Minibinder design against a Toprim domain-containing protein from Pseudomonadota

Target sequence: MAFLHIEDAARAAVLEMGFNLPKSFEYDRFIELEDKDGKKNKGRLKIFADGKGGFVQDWRDTSKKFFFLEGEGQAKPLDKRERARIDRERHKRQAEAAKKQDQAAKRALSIWQDATPAQENHPYLVRKQIKLHGARLGRWRRVIQDKGGNRSTITIENVLLLPLFDAAGTIRSLQAIFPEKHPVLGRDKDFLPAGGLAGLFWWIGKRSNQADETVLIAEGFATAATLHEQSSYRVYMAFTAGNLLAVGRIVRERLPSANIVFAADNDTKTAGNPGLTKATEAAAAVGGSVAVPPIHGDFNDYQLFLNGGNHDE

Starting binder, 66 residues: MLENMTEEEIDELYLEKIRELFEQFKETGNYIDYLLKMYMGLSGLSPKSREKMEKESKKLFKEYKK

The predicted pose of the binder on its target:
């Protein structure tokens, strides 16, 4: 619906998102929105300073709806000066992120160089029934803040360290795997703070001298270790589903004739099955294949299921 | 490649290859290696043909588990 007055557009957006109307429509300020039950701080409204557009955001699902005056929502809603300002801020944020990633890469290298060889009796390796494959042993530090703003350092001993390399072979980040779920952090794995991820990878196994060699790409370390131990193929780790395509492109560029197989996680309990979906997209882009375990989970989960000897269920 | 084969004839060829791979699995006990080789063989097949191969693979495993 096209609107001649910005407050009418804002009202329509607020109501469409399921909020009560605010008492006033001040420009260039966040206005708190209440849900239909009158509960506060469930969304927010902002009308841009020029009065030509705005948005409503729902805090309950993080969704946003933009609205504009008729004629103001054309292909170029911002003048040349405003576009230049937005572009400069974007580039500034990108430069700051790149600087933090470079600093994280230096920390990653230092931690990796100080690390020692891992042992086969590490609780994670025993639990996953995998070998160590060059993972190292070290300690992991996190600075945390409590609700009162007090800072403290958590040190976690006996972590497995996995390196993340860029295409040039430079270590850029690390993943830490804890011996067990940490009670304060609430998790058993962690990436190096401010470390990059896109296009970073690790691998298990040797390259073949054959141009048509088979290589696998998987998300996690336990999955990659299981696949290598059962197949002897070289396995690249992308660490996340969202990184499969970037790693796949690097592998295809290096190995133009290889049989590339994405060993997908089968995330049947998550909407859209992101493991299988991302692997399928990556395979299509690089001319590879997709393998998927027949049950929910990854190939390590499936190997553990097979090792349990319970095939009749 | 056999240029004069129908899609159905090609499907039957791949089904026989899957059965051969499954017999090798029975000898080794390595089901994950079987799955990887099976899925590599499905590259380039139509979605309908892939479903047919996956169905045969599941059938073979069920019968093996009996």
């Amino acid at each position: 619906m096209a609107f001649l007055h910005i407050e009418d557009a804002a009202r329509a957006a607020v109501l469409e998102m399921g909020f009560n109307l605010p008492k006033s429509f001040e420009y260039d300020r966040f206005i708190e929105l209440e849900d239909k039950d009158g509960k506060k701080n469930k969304g927010r409204l902002k009308i841009f300073a020029d009065g030509k557009g705005g948005f409503v955001q729902d805090w309950r699902d993080t969704s946003k709806k933009f609205f504009f005056l008729e004629g103001e929502g054309q292909a170029k809603p911002l003048d040349k000066r405003e576009r230049a300002r937005i572009d400069r801020e974007r580039h500034k944020r990108q430069a700051e992120a790149a600087k933090k990633q470079d600093q994280a890469a230096k920390r990653a290298l230092s931690i990796w160089q100080d690390a020692t060889p891992a042992q086969e009796n590490h609780p994670y390796l025993v639990r996953k029934q995998i070998k160590l494959h060059g993972a190292r042993l070290g300690r992991w530090r996190r600075v945390i803040q409590d609700k009162g703003g007090n800072r403290s350092t958590i040190t976690i001993e006996n972590v497995l360290l996995l390196p993340l390399f860029d295409a040039a072979g430079t270590i850029r980040s690390l993943q830490a795997i804890f011996p067990e779920k940490h009670p304060v952090l609430g998790r058993d794995k962690d990436f190096l703070p401010a470390g990059g991820l896109a296009g970073l990878f690790w691998w298990i196994g040797k390259r073949s001298n054959q141009a048509d060699e088979t290589v696998l790409i998987a998300e996690g370390f336990a999955t990659a270790a299981t696949l290598h131990e059962q197949s002897s193929y070289r396995v690249y780790m992308a660490f996340t589903a969202g990184n499969l395509l970037a790693v796949g492109r690097i592998v295809r560029e290096r190995l133009p004739s290889a049989n590339i197989v994405f060993a997908a996680d089968n995330d049947t309990k998550t909407a859209g099955n992101p493991g299988l979906t991302k692997a399928t997209e990556a395979a299509a882009a690089v001319g590879g294949s997709v393998a998927v375990p027949p049950i929910h989970g990854d190939f390590n989960d499936y190997q553990l299921f097979l090792n349990g000897g319970n095939h009749d269920e | 490649m056999l240029e004069n084969m129908t899609e159905e004839e090609i499907d039957e060829l791949y089904l026989e290859k899957i059965r051969e791979l499954f017999e090798q699995f029975k000898e080794t006990g390595n089901y994950i290696d079987y799955l990887l080789k099976m899925y590599m063989g499905l590259s380039g097949l139509s979605p309908k043909s892939r479903e047919k191969m996956e169905k045969e693979s599941k059938k073979l495993f069920k019968e093996y588990k009996k």

The site spanned a helical side of the target, including L227, Q230, F299, Y302 and L306, and a neighboring set of strands carrying T214, L216, V261, V290 and A291. The starting binder met it mainly with helix 2. Binder residues Y31, I32 and L35 gathered around target Y302, L36 lay between target L216 and L227, and Y39 and M40 rested on the strands. Binder N30, just before that helix, hydrogen-bonded to the backbone of target Q230, and F61 reached target L306 from helix 3.

All structures here were predicted, and every outcome reflects a computed assessment of the interface rather than a measurement. Edits always refer to the binder. Each candidate was made from, and compared with, the baseline, meaning the best design up to that point.

1. M40Q ranked worse than the starting design, which remained the baseline. The methionine in helix 2 had rested against target T214 and V261. Glutamine kept V261 and reached N259, but left T214 and formed no hydrogen bond. In this setting, a polar amide without a partner was probably a poor exchange for a greasy side chain.

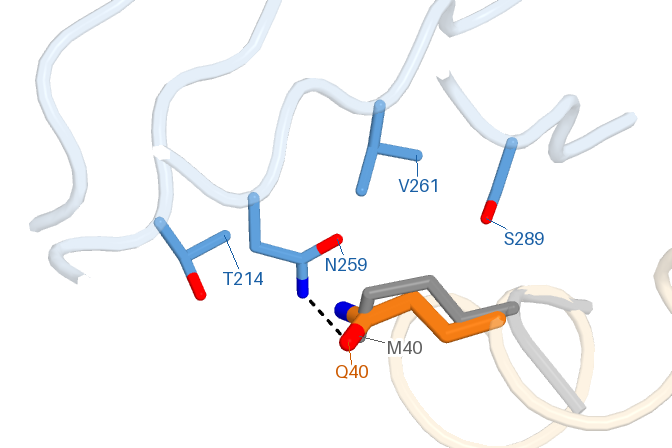
M40Q near target T214, N259, V261 and S289, with the old binder laid onto the new pose; in the close-ups the old side chain is gray, the new one orange and target residues blue. The close-ups each come from a single predicted structure, whose polar contacts are dashed; the description keeps to bonds found in a majority of the models.

2. I32Y ranked worse and was dropped. Isoleucine had nestled among target Q230, F299 and Y302. Tyrosine instead lay along L227, Q230 and S231 and hydrogen-bonded to Q303. Binder D33 gained a hydrogen bond to target Y233, but binder N30 lost its backbone bond, and binder Y31 and L35 parted from target L306 and Y302, respectively. The ring appeared too large for this spot, disturbing its neighbors more than the new bonds could repay.

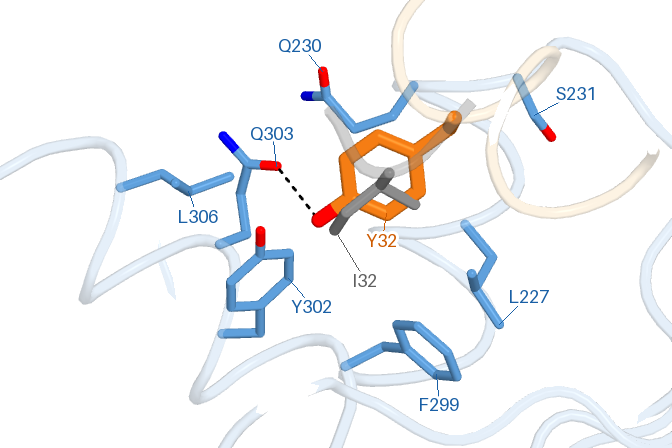
I32Y with target L227, Q230, S231, F299, Y302, Q303 and L306.

3. With Y39N, the design ranked far worse, and the baseline stood. The tyrosine had covered target V290, A291 and V292, a nonpolar stretch well suited to a broad ring. With the short, polar asparagine, the binder could not be placed reliably at all. There were thus no new contacts to interpret, but the result suggested that Y39 anchored helix 2 on the strands.

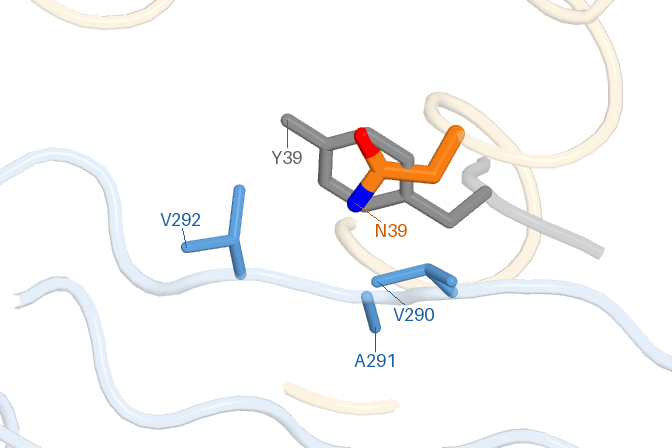
Y39N with target V290, A291 and V292.

4. F61I left the ranking about the same and was not kept. Phenylalanine had reached from helix 3 to target L306, whereas isoleucine only grazed P294 and Y302. The pose shifted, and binder L35 picked up target P294. Either the phenylalanine contact mattered little or the rearrangement made up for it.

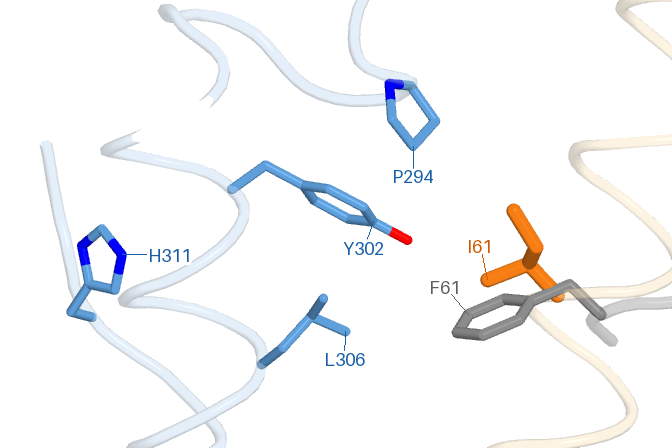
F61I with target P294, Y302, L306 and H311.

5. D33L/L35Y/M40Q/K62E ranked better and became the baseline. In a shifted pose, L33 settled against target S231, which the aspartate had only brushed. Y35 retained the leucine's contact with target Y302 and extended to P294, plausibly because aromatic rings sit well against proline. Q40 lay against target N259 and V261 and now hydrogen-bonded to T214. Position 62, in helix 3, had no lasting target contact with either charge. Since M40Q alone had ranked worse, its value may have depended on a pose that gave the amide a partner. No single edit could be credited with the gain.

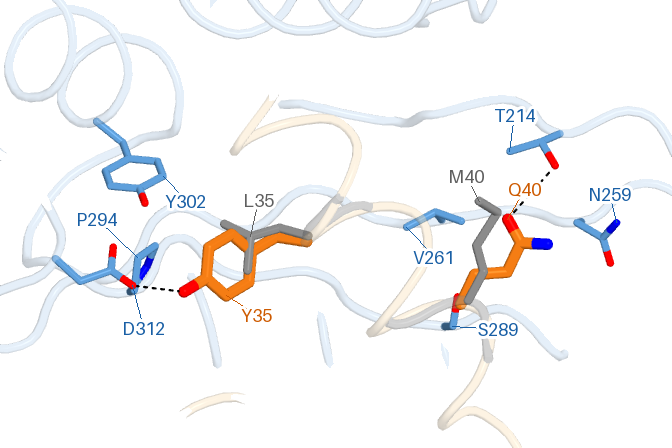
M40Q and L35Y with target T214, N259, V261, S289, P294, Y302 and D312.

6. N30S/L33F/F61L/K65N ranked worse, leaving the baseline unchanged. Serine preserved the hydrogen bond to the backbone of target Q230, but F33 gave up the leucine's contact with S231 and only skimmed Y233. Helix 3 became more involved: L61 met target P294, and N65 lay against Y302 and F305, hydrogen-bonding to the former. The binder adopted a different pose, so these additions may have come at the expense of the overall fit. The responsible edit could not be identified.

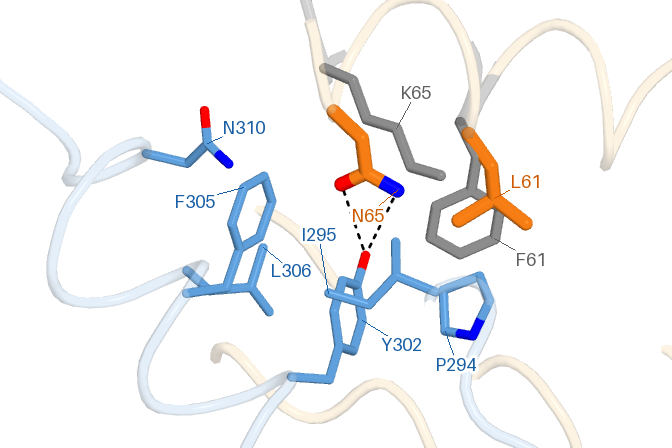
K65N and F61L near target P294, I295, Y302, F305, L306 and N310, with the old binder laid onto the new pose.

7. I32L/K37E/Y39R/Q40N ranked far worse and was discarded. No dependable binding pose emerged. The edits reshaped the side chain beside target F299 and Y302, reversed a charge at the margin near Y233, put a charged group in place of the ring on V290 to V292, and shortened the amide that had reached T214. Given candidate 3, the loss of binder Y39 was a likely contributor, though the other edits may also have hurt.

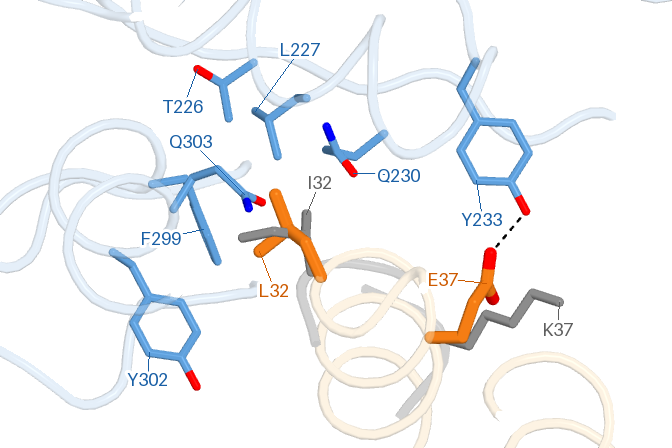
I32L and K37E with target T226, L227, Q230, Y233, F299, Y302 and Q303.

8. L33N/Y39L/Q40T/S43H also ranked far worse than the baseline, which was retained. N33 made only glancing contact with target Q230 and S231. L39 touched A291 alone where tyrosine had spanned V290 to V292, and T40 stayed against T214 without the hydrogen bond. H43, in the loop after helix 2, reached target N259. Elsewhere, binder Y35 moved from target P294 and Y302 to F299, and binder L36 lost target L216. The smaller side chains at 39 and 40 seemed to leave the strands poorly covered, although their effects were not separated from the rest.

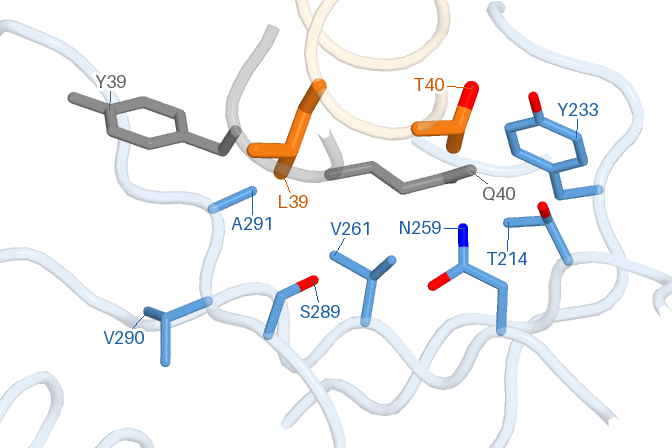
Q40T and Y39L with target T214, Y233, N259, V261, S289, V290 and A291.

9. For L36D/Y39F/Q40R/F61R the ranking was far worse, and none of the edits was kept. The prediction did not settle on a trustworthy pose. Aspartate replaced the leucine between target L216 and L227, where burying a charge would be expected to be costly. Arginines replaced the amide bonded to target T214 and a phenylalanine that no longer held a steady contact. Y39F removed only a hydroxyl, but among such drastic edits its tolerability could not be judged.

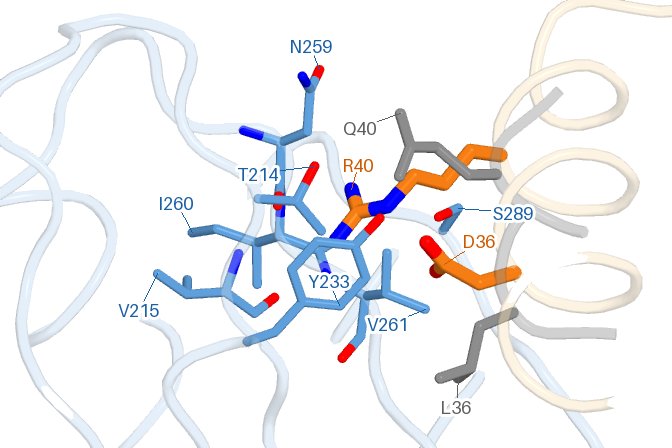
Q40R and L36D near target T214, V215, Y233, N259, I260, V261 and S289, with the candidate laid onto the earlier design's pose.

10. K52V ranked level with the baseline and was not adopted. Neither the lysine nor the valine at this helix 3 position made sustained contact with the target, consistent with the lack of change.

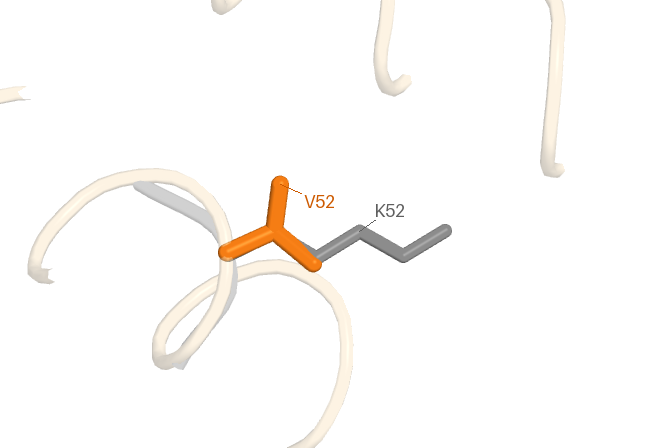
K52V, with no target residue close enough to be drawn.

11. Y31H ranked better and was carried forward as the new baseline. The tyrosine at the start of helix 2 had lain against target Y302, L306 and H311, with a hydrogen bond to H311. Histidine kept Y302 and L306 and let go of H311. Farther along the helix, binder Q40 gained a hydrogen bond to target N259. The smaller ring may have let the helix seat more comfortably, but the contacts did not fully explain the improvement.

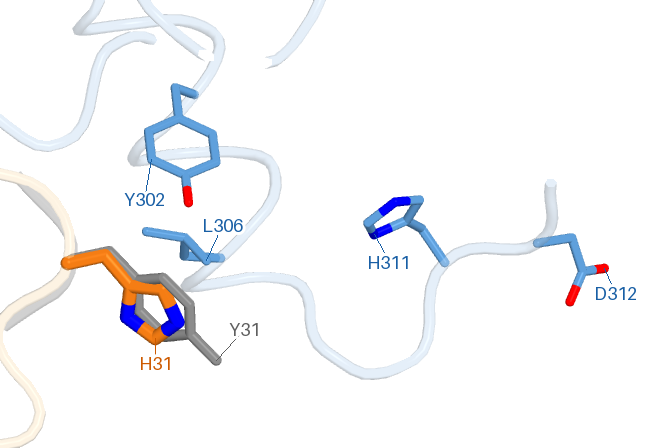
Y31H with target Y302, L306, H311 and D312.

12. R50I made no real difference to the ranking, so the baseline stayed. This helix 3 position lay away from the target before and after the edit. The hydrogen bond between binder Q40 and target N259 disappeared, which suggested that it was not essential and was unlikely to account for candidate 11 by itself.

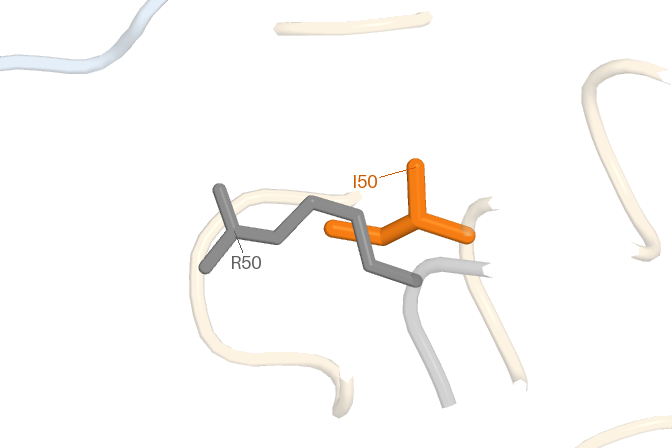
R50I, with no target residue near enough to be shown.

13. H31M/Y35W/L36I/Y39H ranked worse and was set aside. M31 held the same target partners as histidine, and W35 kept P294 and Y302 while adding a hydrogen bond to Y302. However, I36 retained target L216 without L227, H39 no longer reached V292, and binder Q40 lost touch with N259. Binder F61 gained target Y302 and F305. Thinner nonpolar contact at 36 and 39 may have outweighed these gains, though neither edit was tested alone.

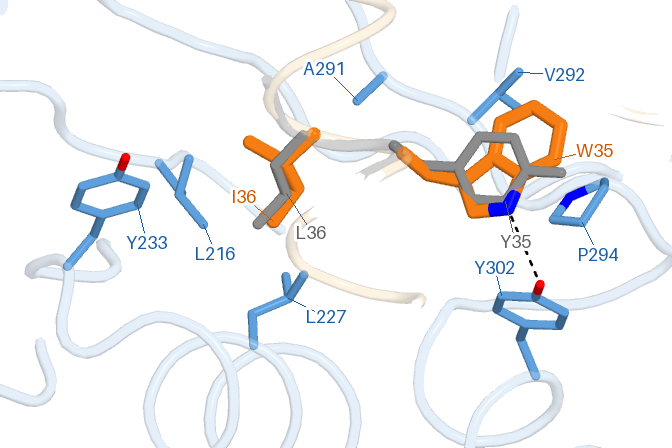
Y35W and L36I with target L216, L227, Y233, A291, V292, P294 and Y302.

14. L33Q/Y35E/L36I/S43K ranked worse, and the baseline held. Q33 sat only loosely near target S231, and E35 kept P294 but traded Y302 for F299, bringing a charge to a largely nonpolar surface. I36 again missed target L227, perhaps because isoleucine branches closer to the backbone than leucine does. K43 hydrogen-bonded to the backbone of target G287, and binder F61 gained target P294, I295 and Y302, while binder Q40 lost N259. Additions at the edges apparently did not compensate for a weaker fit along helix 2.

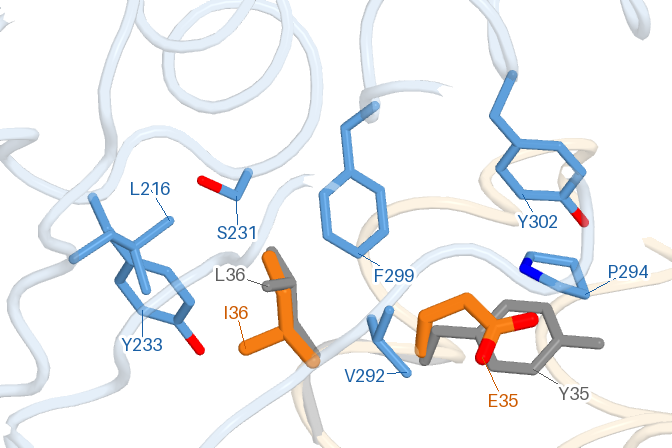
L36I and Y35E with target L216, S231, Y233, V292, P294, F299 and Y302.

The best design overall was candidate 11, which carried Y31H/D33L/L35Y/M40Q/K62E. It ranked far better than the start, and its interface was predicted with confidence.

Final binder: MLENMTEEEIDELYLEKIRELFEQFKETGNHILYYLKMYQGLSGLSPKSREKMEKESKKLFEEYKK

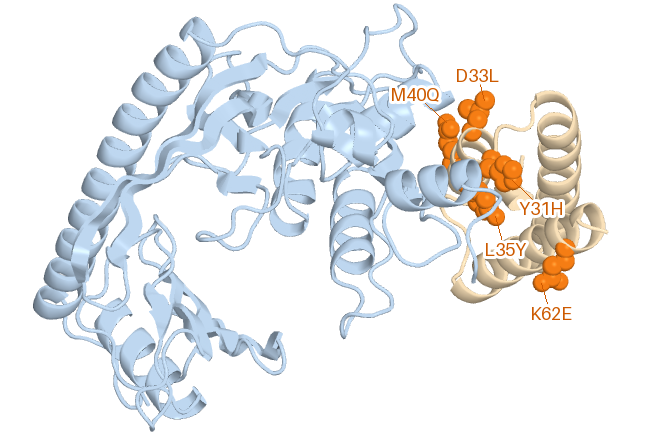
The whole final complex, with the target pale blue, the binder pale orange and the side chains that differ from the start as orange spheres.

The predictions favored a binder whose helix 2 bridged the target's helices and strands with closely fitting, mostly nonpolar side chains. The clearest preferences, each supported by a single edit, were tyrosine over asparagine at 39 on target V290 to V292, compact isoleucine over tyrosine at 32 beside target F299 and Y302, and histidine over tyrosine at 31 against target Y302 and L306. Combined edits pointed, less firmly, to leucine at 36 spanning target L216 and L227, leucine at 33 against target S231, and an aromatic ring at 35 over target P294 and Y302.

Polar groups fitted at the ends of the helix, where they had partners: binder N30 with the backbone of target Q230, and binder Q40 with target T214. Glutamine at 40 was favored only together with the other edits of candidate 5. The changes to avoid, on these predictions, were replacing Y39, enlarging I32 to a bulky ring and, more tentatively, putting charges at 35 or 36. Edits at 50 and 52 made little difference, and extra contacts from helix 3 did not rescue candidates whose helix 2 had also been altered.